A binder to this site on the carrier domain-containing protein faces a mixed surface: hydrophobic side chains on helices, bordered by loops and several acidic residues. The chemical problem is to cover the greasy parts while accommodating the charged and polar groups beside them. All structures and binding outcomes here were computed, not measured.

Target sequence: MTATWQDVRAWILRRNPELTEDDVDPETDIFESRIVDSLQFVELVLHIEELRGEMMEFTSVDLSAFRTLKDIEKNFLSV

Starting nanobody: DVQLVESGGGLVQPGGSLRLSCAASESISGVIFLAWYRQGPGEQRELVAVIEEGGTTDYADSVKGRFTISRDNAKNMVYLLMSNLRPEDTAVYYCNRLQSYPWGQGTQVTVSS

Modelled complex:
């Protein structure tokens, strides 16, 4: 019911068919490692907003909350 | 609260070019992502181009090779240079930072044969 970090990983893998689950570590910075490019990162943020059902607004400082799959789950997907 | 105002749209023939501008009300230095989106008639808004503060850019497949996003932090401007325009590029174009509400009014681009 509630999305988890595994759901986010699945989303990433669908958009990057050359990657496997082993390539996307839940504690690796997904942006700085270039697992996702800038377009995919923005699309991911939009997708997370959709999963939450609430609007989100960020400054450059808030982007640290999206660095890893575990951070995304903790900050945006847990109840 | 940073306001972003789009301009530069218009009517253009297929194969033509336009440059869209986005003026920010405050400094965009330190804004990591700036992007152009578009919404065609009866369509959902789609992400078109992204530029990072460091200058890295990325594009939707539908516009890759035809559109160029740029930013001028000193002038608080974001630009979208569109070339080789097609009728399917007809849309209202929006400039925004990552997930900032409300959206601006946008600027209409119409590509008509």
């Amino acid at each position: 019911m509630t999305a988890t970090w595994q759901d986010v990983r699945a989303w990433i893998l669908r958009r990057n068919p050359e990657l496997t689950e082993d390539d996307v570590d839940p504690e690796t910075d997904i942006f700085e490692s270039r697992i996702v490019d800038s377009l995919q990162f923005v699309e991911l943020v939009l997708h997370i907003e959709e999963l939450r059902g609430e609007m989100m607004e960020f400054t450059s400082v808030d982007l640290s909350a999206f660095r890893t799959l575990k951070d995304i789950e903790k900050n945006f997907l847990s109840v | 609260d940073v306001q972003l105002v789009e301009s530069g749209g218009g009517l253009v023939q297929p194969g033509g070019s336009l440059r869209l501008s986005c003026a920010a009300s405050e400094s965009i230095s330190g804004v990591i992502f700036l992007a152009w989106y578009r919404q065609g008639p009866g369509e959902q808004r789609e992400l078109v181009a992204v530029i990072e503060e460091g200058g890295t850019t990325d594009y939707a497949d539908s516009v890759k090779g035809r559109f160029t996003i740029s930013r001028d932090n000193a002038k608080n401007m974001v630009y979208l240079l569109m070339s080789n325009l097609r009728p399917e590029d007809t849309a209202v174009y929006y400039c925004n930072r990552l997930q900032s509400y409300p959206w601006g009014q946008g600027t209409q681009v119409t590509v008509s044969s």

Numbering is sequential along each chain, not by an antibody scheme. Every mutation was in the binder, and the starting design was the first running best.

## Trial 1

The mutations were G to R at position 30, which had no steady contact, and Y to I at position 101 in CDR3. Y101 had hydrogen-bonded to target E49 and E57 and packed against M55. The variant was predicted to stick worse than the running best. It had no reliable pose, possibly because isoleucine cannot hydrogen-bond to E49.

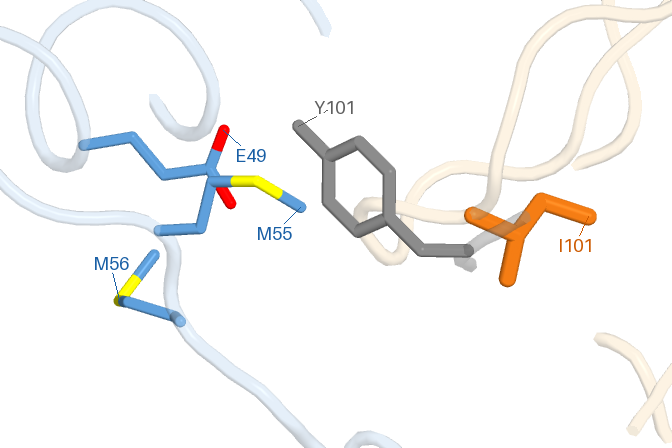
Y to I at position 101 near target E49 and M55, with the old side chain gray, the new one orange and target residues blue. Throughout, dashed lines are the polar contacts of just the one model drawn; some don't hold up in repeat predictions, and the text doesn't count them.

## Trial 2

T to D at position 56 accompanied R to D at position 97. T56 had grazed target S38, and R97 had hydrogen-bonded to the backbone of target F58. Predicted binding went down. No convincing complex emerged, and the added negative charge may have suited this acidic site poorly.

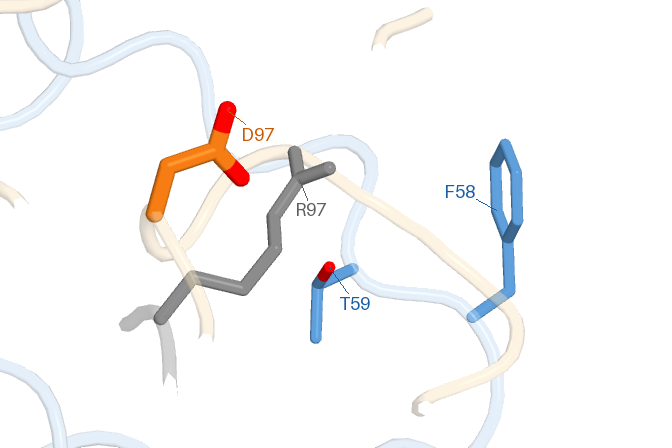
R to D at position 97, near target F58 and T59.

## Trial 3

This trial combined V to L at position 50, L to V at position 98 and S to L at position 100. V50 had touched target S38, L39 and V42, L98 had touched V42 and V45, and S100 had hydrogen-bonded to E57. The models showed a loss in affinity. The pose was uncertain, leaving the cause unresolved.

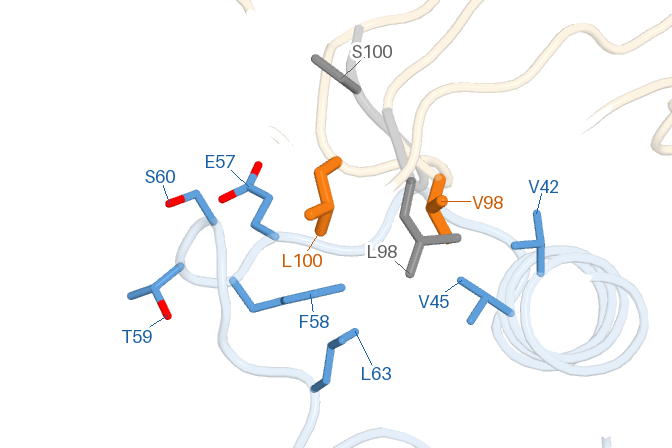
L to V at position 98 and S to L at position 100, near target V42, V45 and E57.

## Trial 4

E to D at position 52 came with D to V at position 58. E52 had touched target F31 and hydrogen-bonded to S38, while D58 had rested on target L39, near the like charge of D37. Next to the running best, the variant was predicted to bind worse. It could not be placed reliably; perhaps the shorter aspartate no longer reached S38.

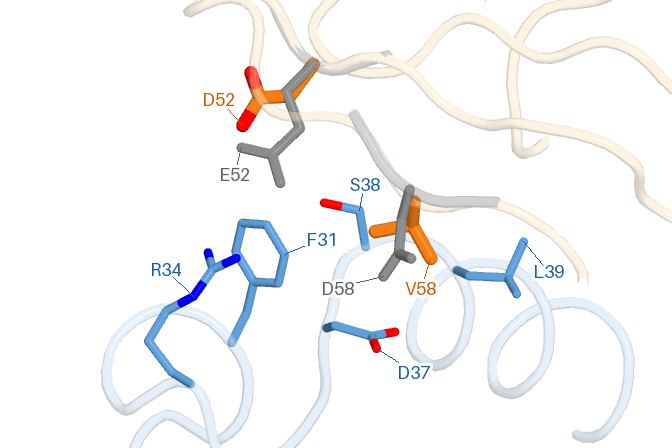
E to D at position 52 and D to V at position 58, overlaid on the earlier pose near target F31, D37 and S38.

## Trial 5

D to M at position 58, beside target D37 and L39, was paired with S to K at position 100, which had bonded to target E57. The binder was expected to stick worse than the running best. Its pose was doubtful, so removing the charge at 58 was apparently not enough in this combination.

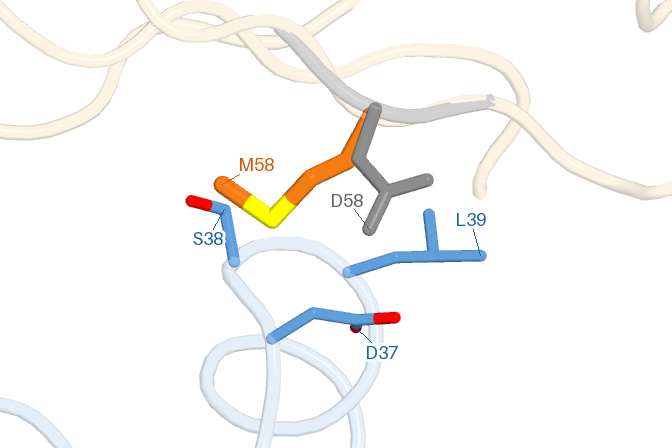
D to M at position 58, overlaid on the earlier pose near target D37 and L39.

## Trial 6

The mutations were D to N at position 58, next to target D37 and L39, and L to V at position 98, over target V42 and V45. Predicted binding went up sharply, and this became the running best. N58 packed against target D37 and L39 and hydrogen-bonded to S38, while V98 added target L63 to its contacts. The neutral amide plausibly relieved repulsion while staying polar, though neither mutation was tested alone.

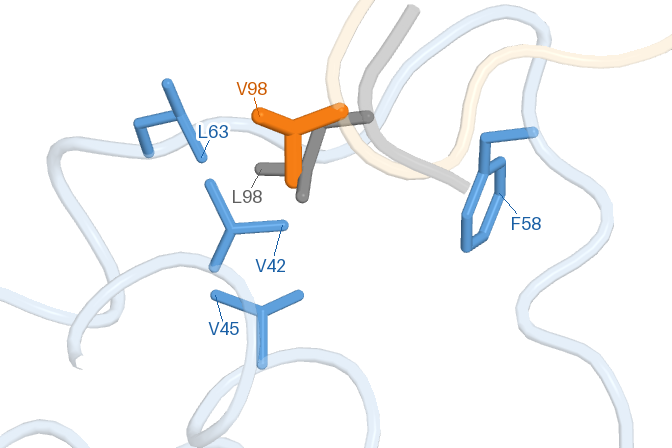
L to V at position 98, near target V42, V45 and L63.

## Trial 7

F to L at position 33 in CDR1 joined N to H at position 58. F33 had covered target F31, S38, F41, V42 and L63, and N58 had bonded to target S38. The models showed a loss in affinity. L33 retained only target F41 and L63, and H58 only D37. Either reduced packing or the lost hydrogen bond could have been responsible.

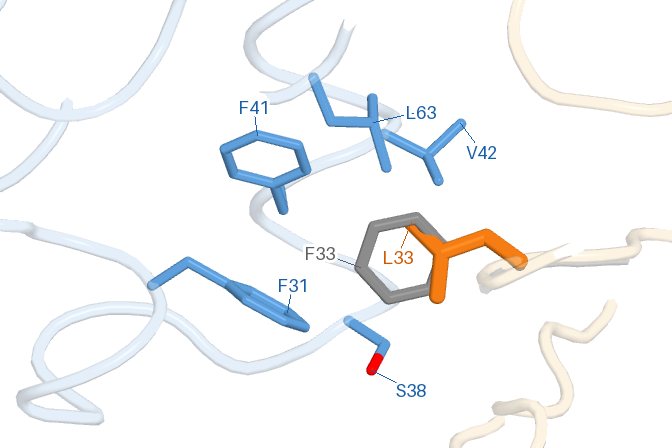
F to L at position 33, near target F31, F41 and L63.

## Trial 8

E to N at position 53, which had no steady contact, came with Q to V at position 99. Q99 had touched target L46 and hydrogen-bonded to E49. The variant was predicted to bind about equally well and was not kept. V99 packed against target F58, and binder E52 gained a salt bridge to target R34, perhaps offsetting the lost contacts.

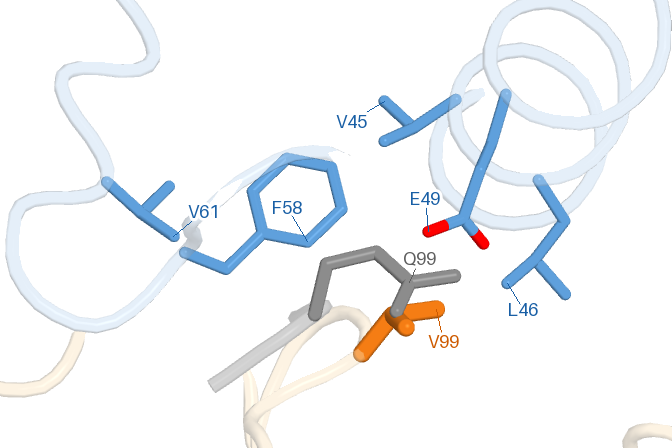
Q to V at position 99, near target L46, E49 and F58.

## Trial 9

This trial combined F to Y at position 33, N to D at position 58 and Y to V at position 101. The old residues had covered the patch around target F41, bonded to S38 and bonded to E49, respectively. The binder was predicted to stick far worse. No dependable pose emerged. Restored repulsion with target D37, a hydroxyl in a greasy patch and the missing E49 bond were all possible causes.

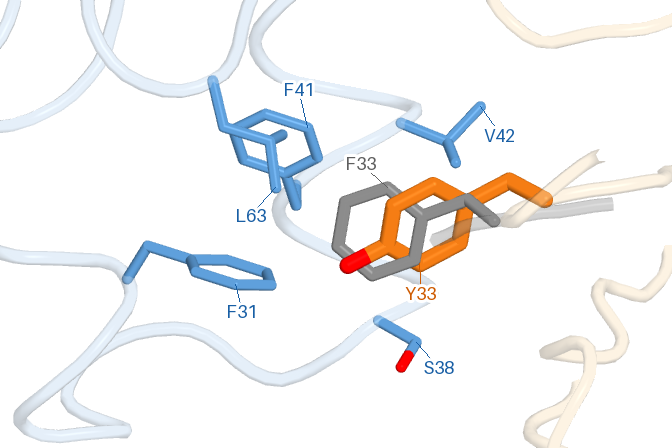
F to Y at position 33, near target F31, F41 and V42.

## Trial 10

T to A at position 57, which had no steady contact, accompanied Q to V at position 99, which had met target L46 and E49. Predicted binding went up, giving a new running best. V99 packed against target F58 and formed a backbone-to-backbone hydrogen bond with it, although binder E52 lost its bond to target S38. That pairing may have helped, but V99 had brought no gain alongside a different mutation in trial 8.

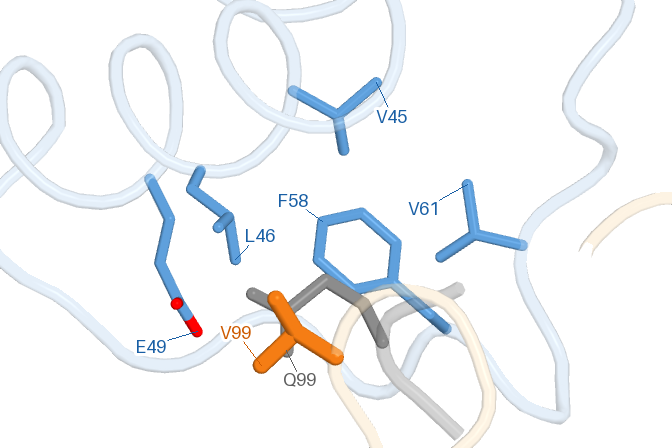
Q to V at position 99, beside target V45, E49 and F58.

## Trial 11

F to V at position 33 was paired with V to A at position 98. F33 had covered the patch around target F41, and V98 had touched target V42, V45 and F58. The models showed a loss in affinity. V33 reached only target L63, and A98 just brushed V42 and L63, suggesting an underfilled interface.

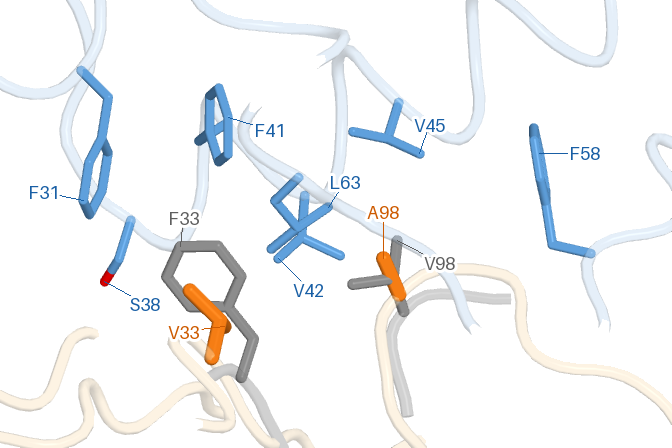
F to V at position 33 and V to A at position 98, near target F41, V42 and L63.

## Trial 12

The mutations were S to A at position 29, F to L at position 33 and G to S at position 54. Only F33 had made steady contacts, around target F41. The variant was predicted to bind better and became the running best. L33 packed against target F41 and S60, and the backbones of binder I32 and L33 both hydrogen-bonded to S60. Binder Y37 gained target L46, and binder S100 bonded to E57. CDR1 seemed to have settled against the target loop, which L33 had not achieved in trial 7, so leucine alone could not be credited.

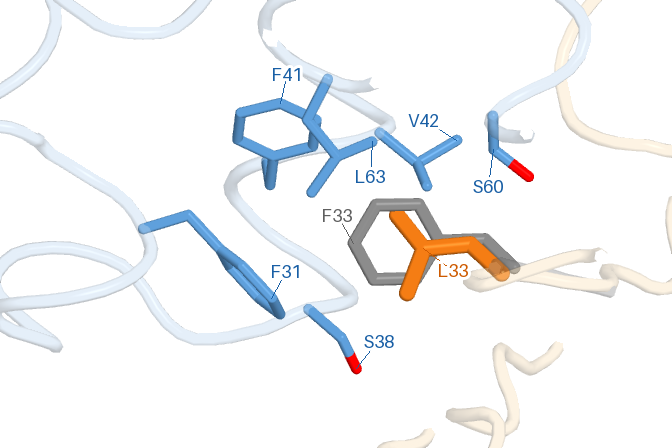
F to L at position 33, near target F41, S60 and L63.

## Trial 13

I to L at position 32 came with Y to R at position 101. I32 had met target S60 and L63, and Y101 had met target E49, M55 and E57. The binder was expected to stick worse than the running best. R101 formed a salt bridge with target E49, but L32 only grazed target F31, and both CDR1 bonds to S60 vanished. Those losses probably outweighed the new charge pair.

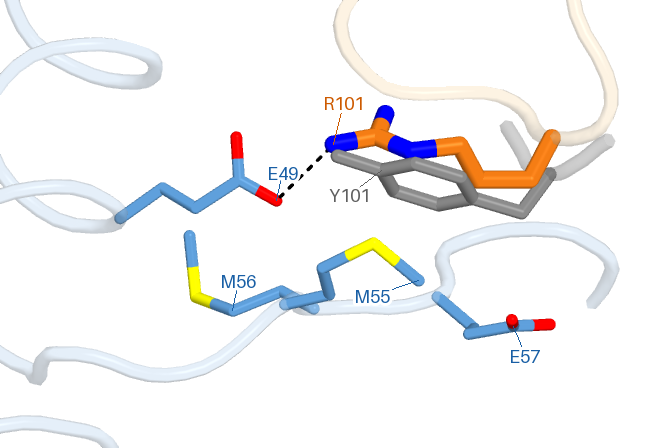
Y to R at position 101, near target E49, M55 and E57.

## Trial 14

This trial combined G to P at position 30, V to I at position 31 and Y to D at position 59. G30 and V31 had brushed the target loop around S60, and Y59 had brushed target L39. Predicted binding fell steeply. P30 and I31 made no steady contact, D59 still grazed L39, and both bonds to S60 disappeared. Proline may have distorted CDR1.

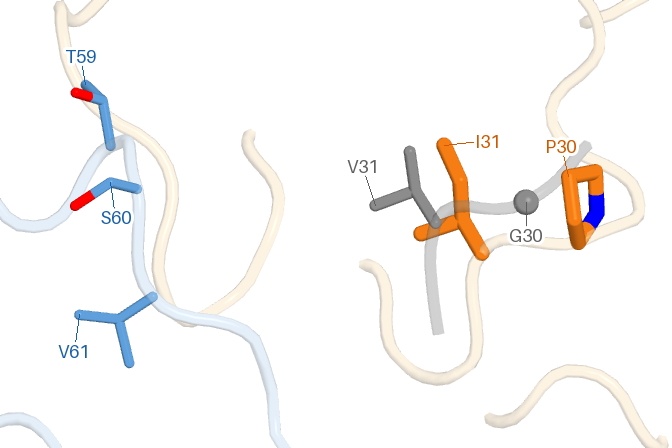
G to P at position 30 and V to I at position 31, near target T59, S60 and V61.

## Trial 15

I to Y at position 32, against target S60 and L63, accompanied V to M at position 98, against target V42, V45 and F58. The models showed a large loss in affinity. Y32 packed on target F31 and L63, and M98 spread to target F41, V61 and L63. The S60 bonds and binder Y37's contact with target L46 were lost, suggesting that the extra bulk shifted the binder.

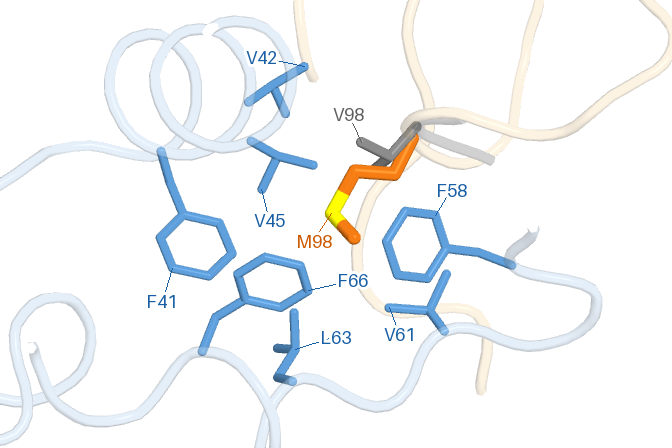
V to M at position 98, near target F41, V42, V45 and L63.

## Trial 16

G to R at position 30, which had brushed target S60 and V61, joined E to V at position 52. E52 had touched target F31 and S38 and formed a salt bridge with R34. The variant was predicted to bind far worse than the running best. R30 made no steady contact, V52 kept only F31, and the S60 bonds disappeared. Losing the salt bridge and a flexible glycine may both have mattered.

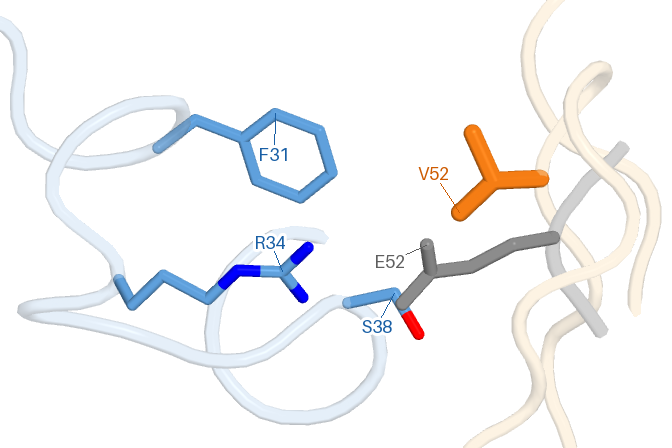
E to V at position 52, near target F31, R34 and S38.

## The final design

The best design came from trial 12 and carried the mutations of trials 6, 10 and 12. It was predicted to bind far better than the start, with a confidently modelled interface.

Final sequence: DVQLVESGGGLVQPGGSLRLSCAASESIAGVILLAWYRQGPGEQRELVAVIEESGTANYADSVKGRFTISRDNAKNMVYLLMSNLRPEDTAVYYCNRVVSYPWGQGTQVTVSS

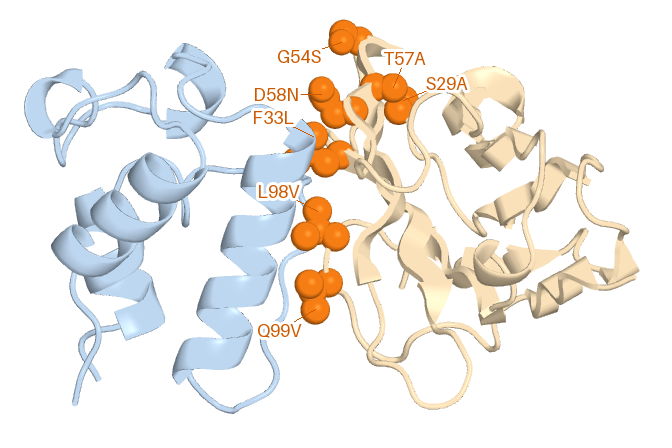
The final complex, with the target pale blue, the binder pale orange and side chains that differ from the start as orange spheres.

## What the target wants

The predictions favored moderately sized aliphatic side chains over the hydrophobic face: binder I32 on target L63, L33 on F41, L47 and V50 on L39 and V42, and V98 on V42, V45 and F58. They also favored backbone hydrogen bonds from binder positions 32 and 33 to target S60, and from binder V99 to target F58.

At the rim, the favored partners were polar: binder E52 for target R34, neutral N58 for S38, S100 for E57 and Y101 for E49. The models argued against an acid near target D37, shrinking positions 33 and 98 together, enlarging 32 and 98 together, and replacing G30. Because mutations always came in groups, these preferences remain inferences.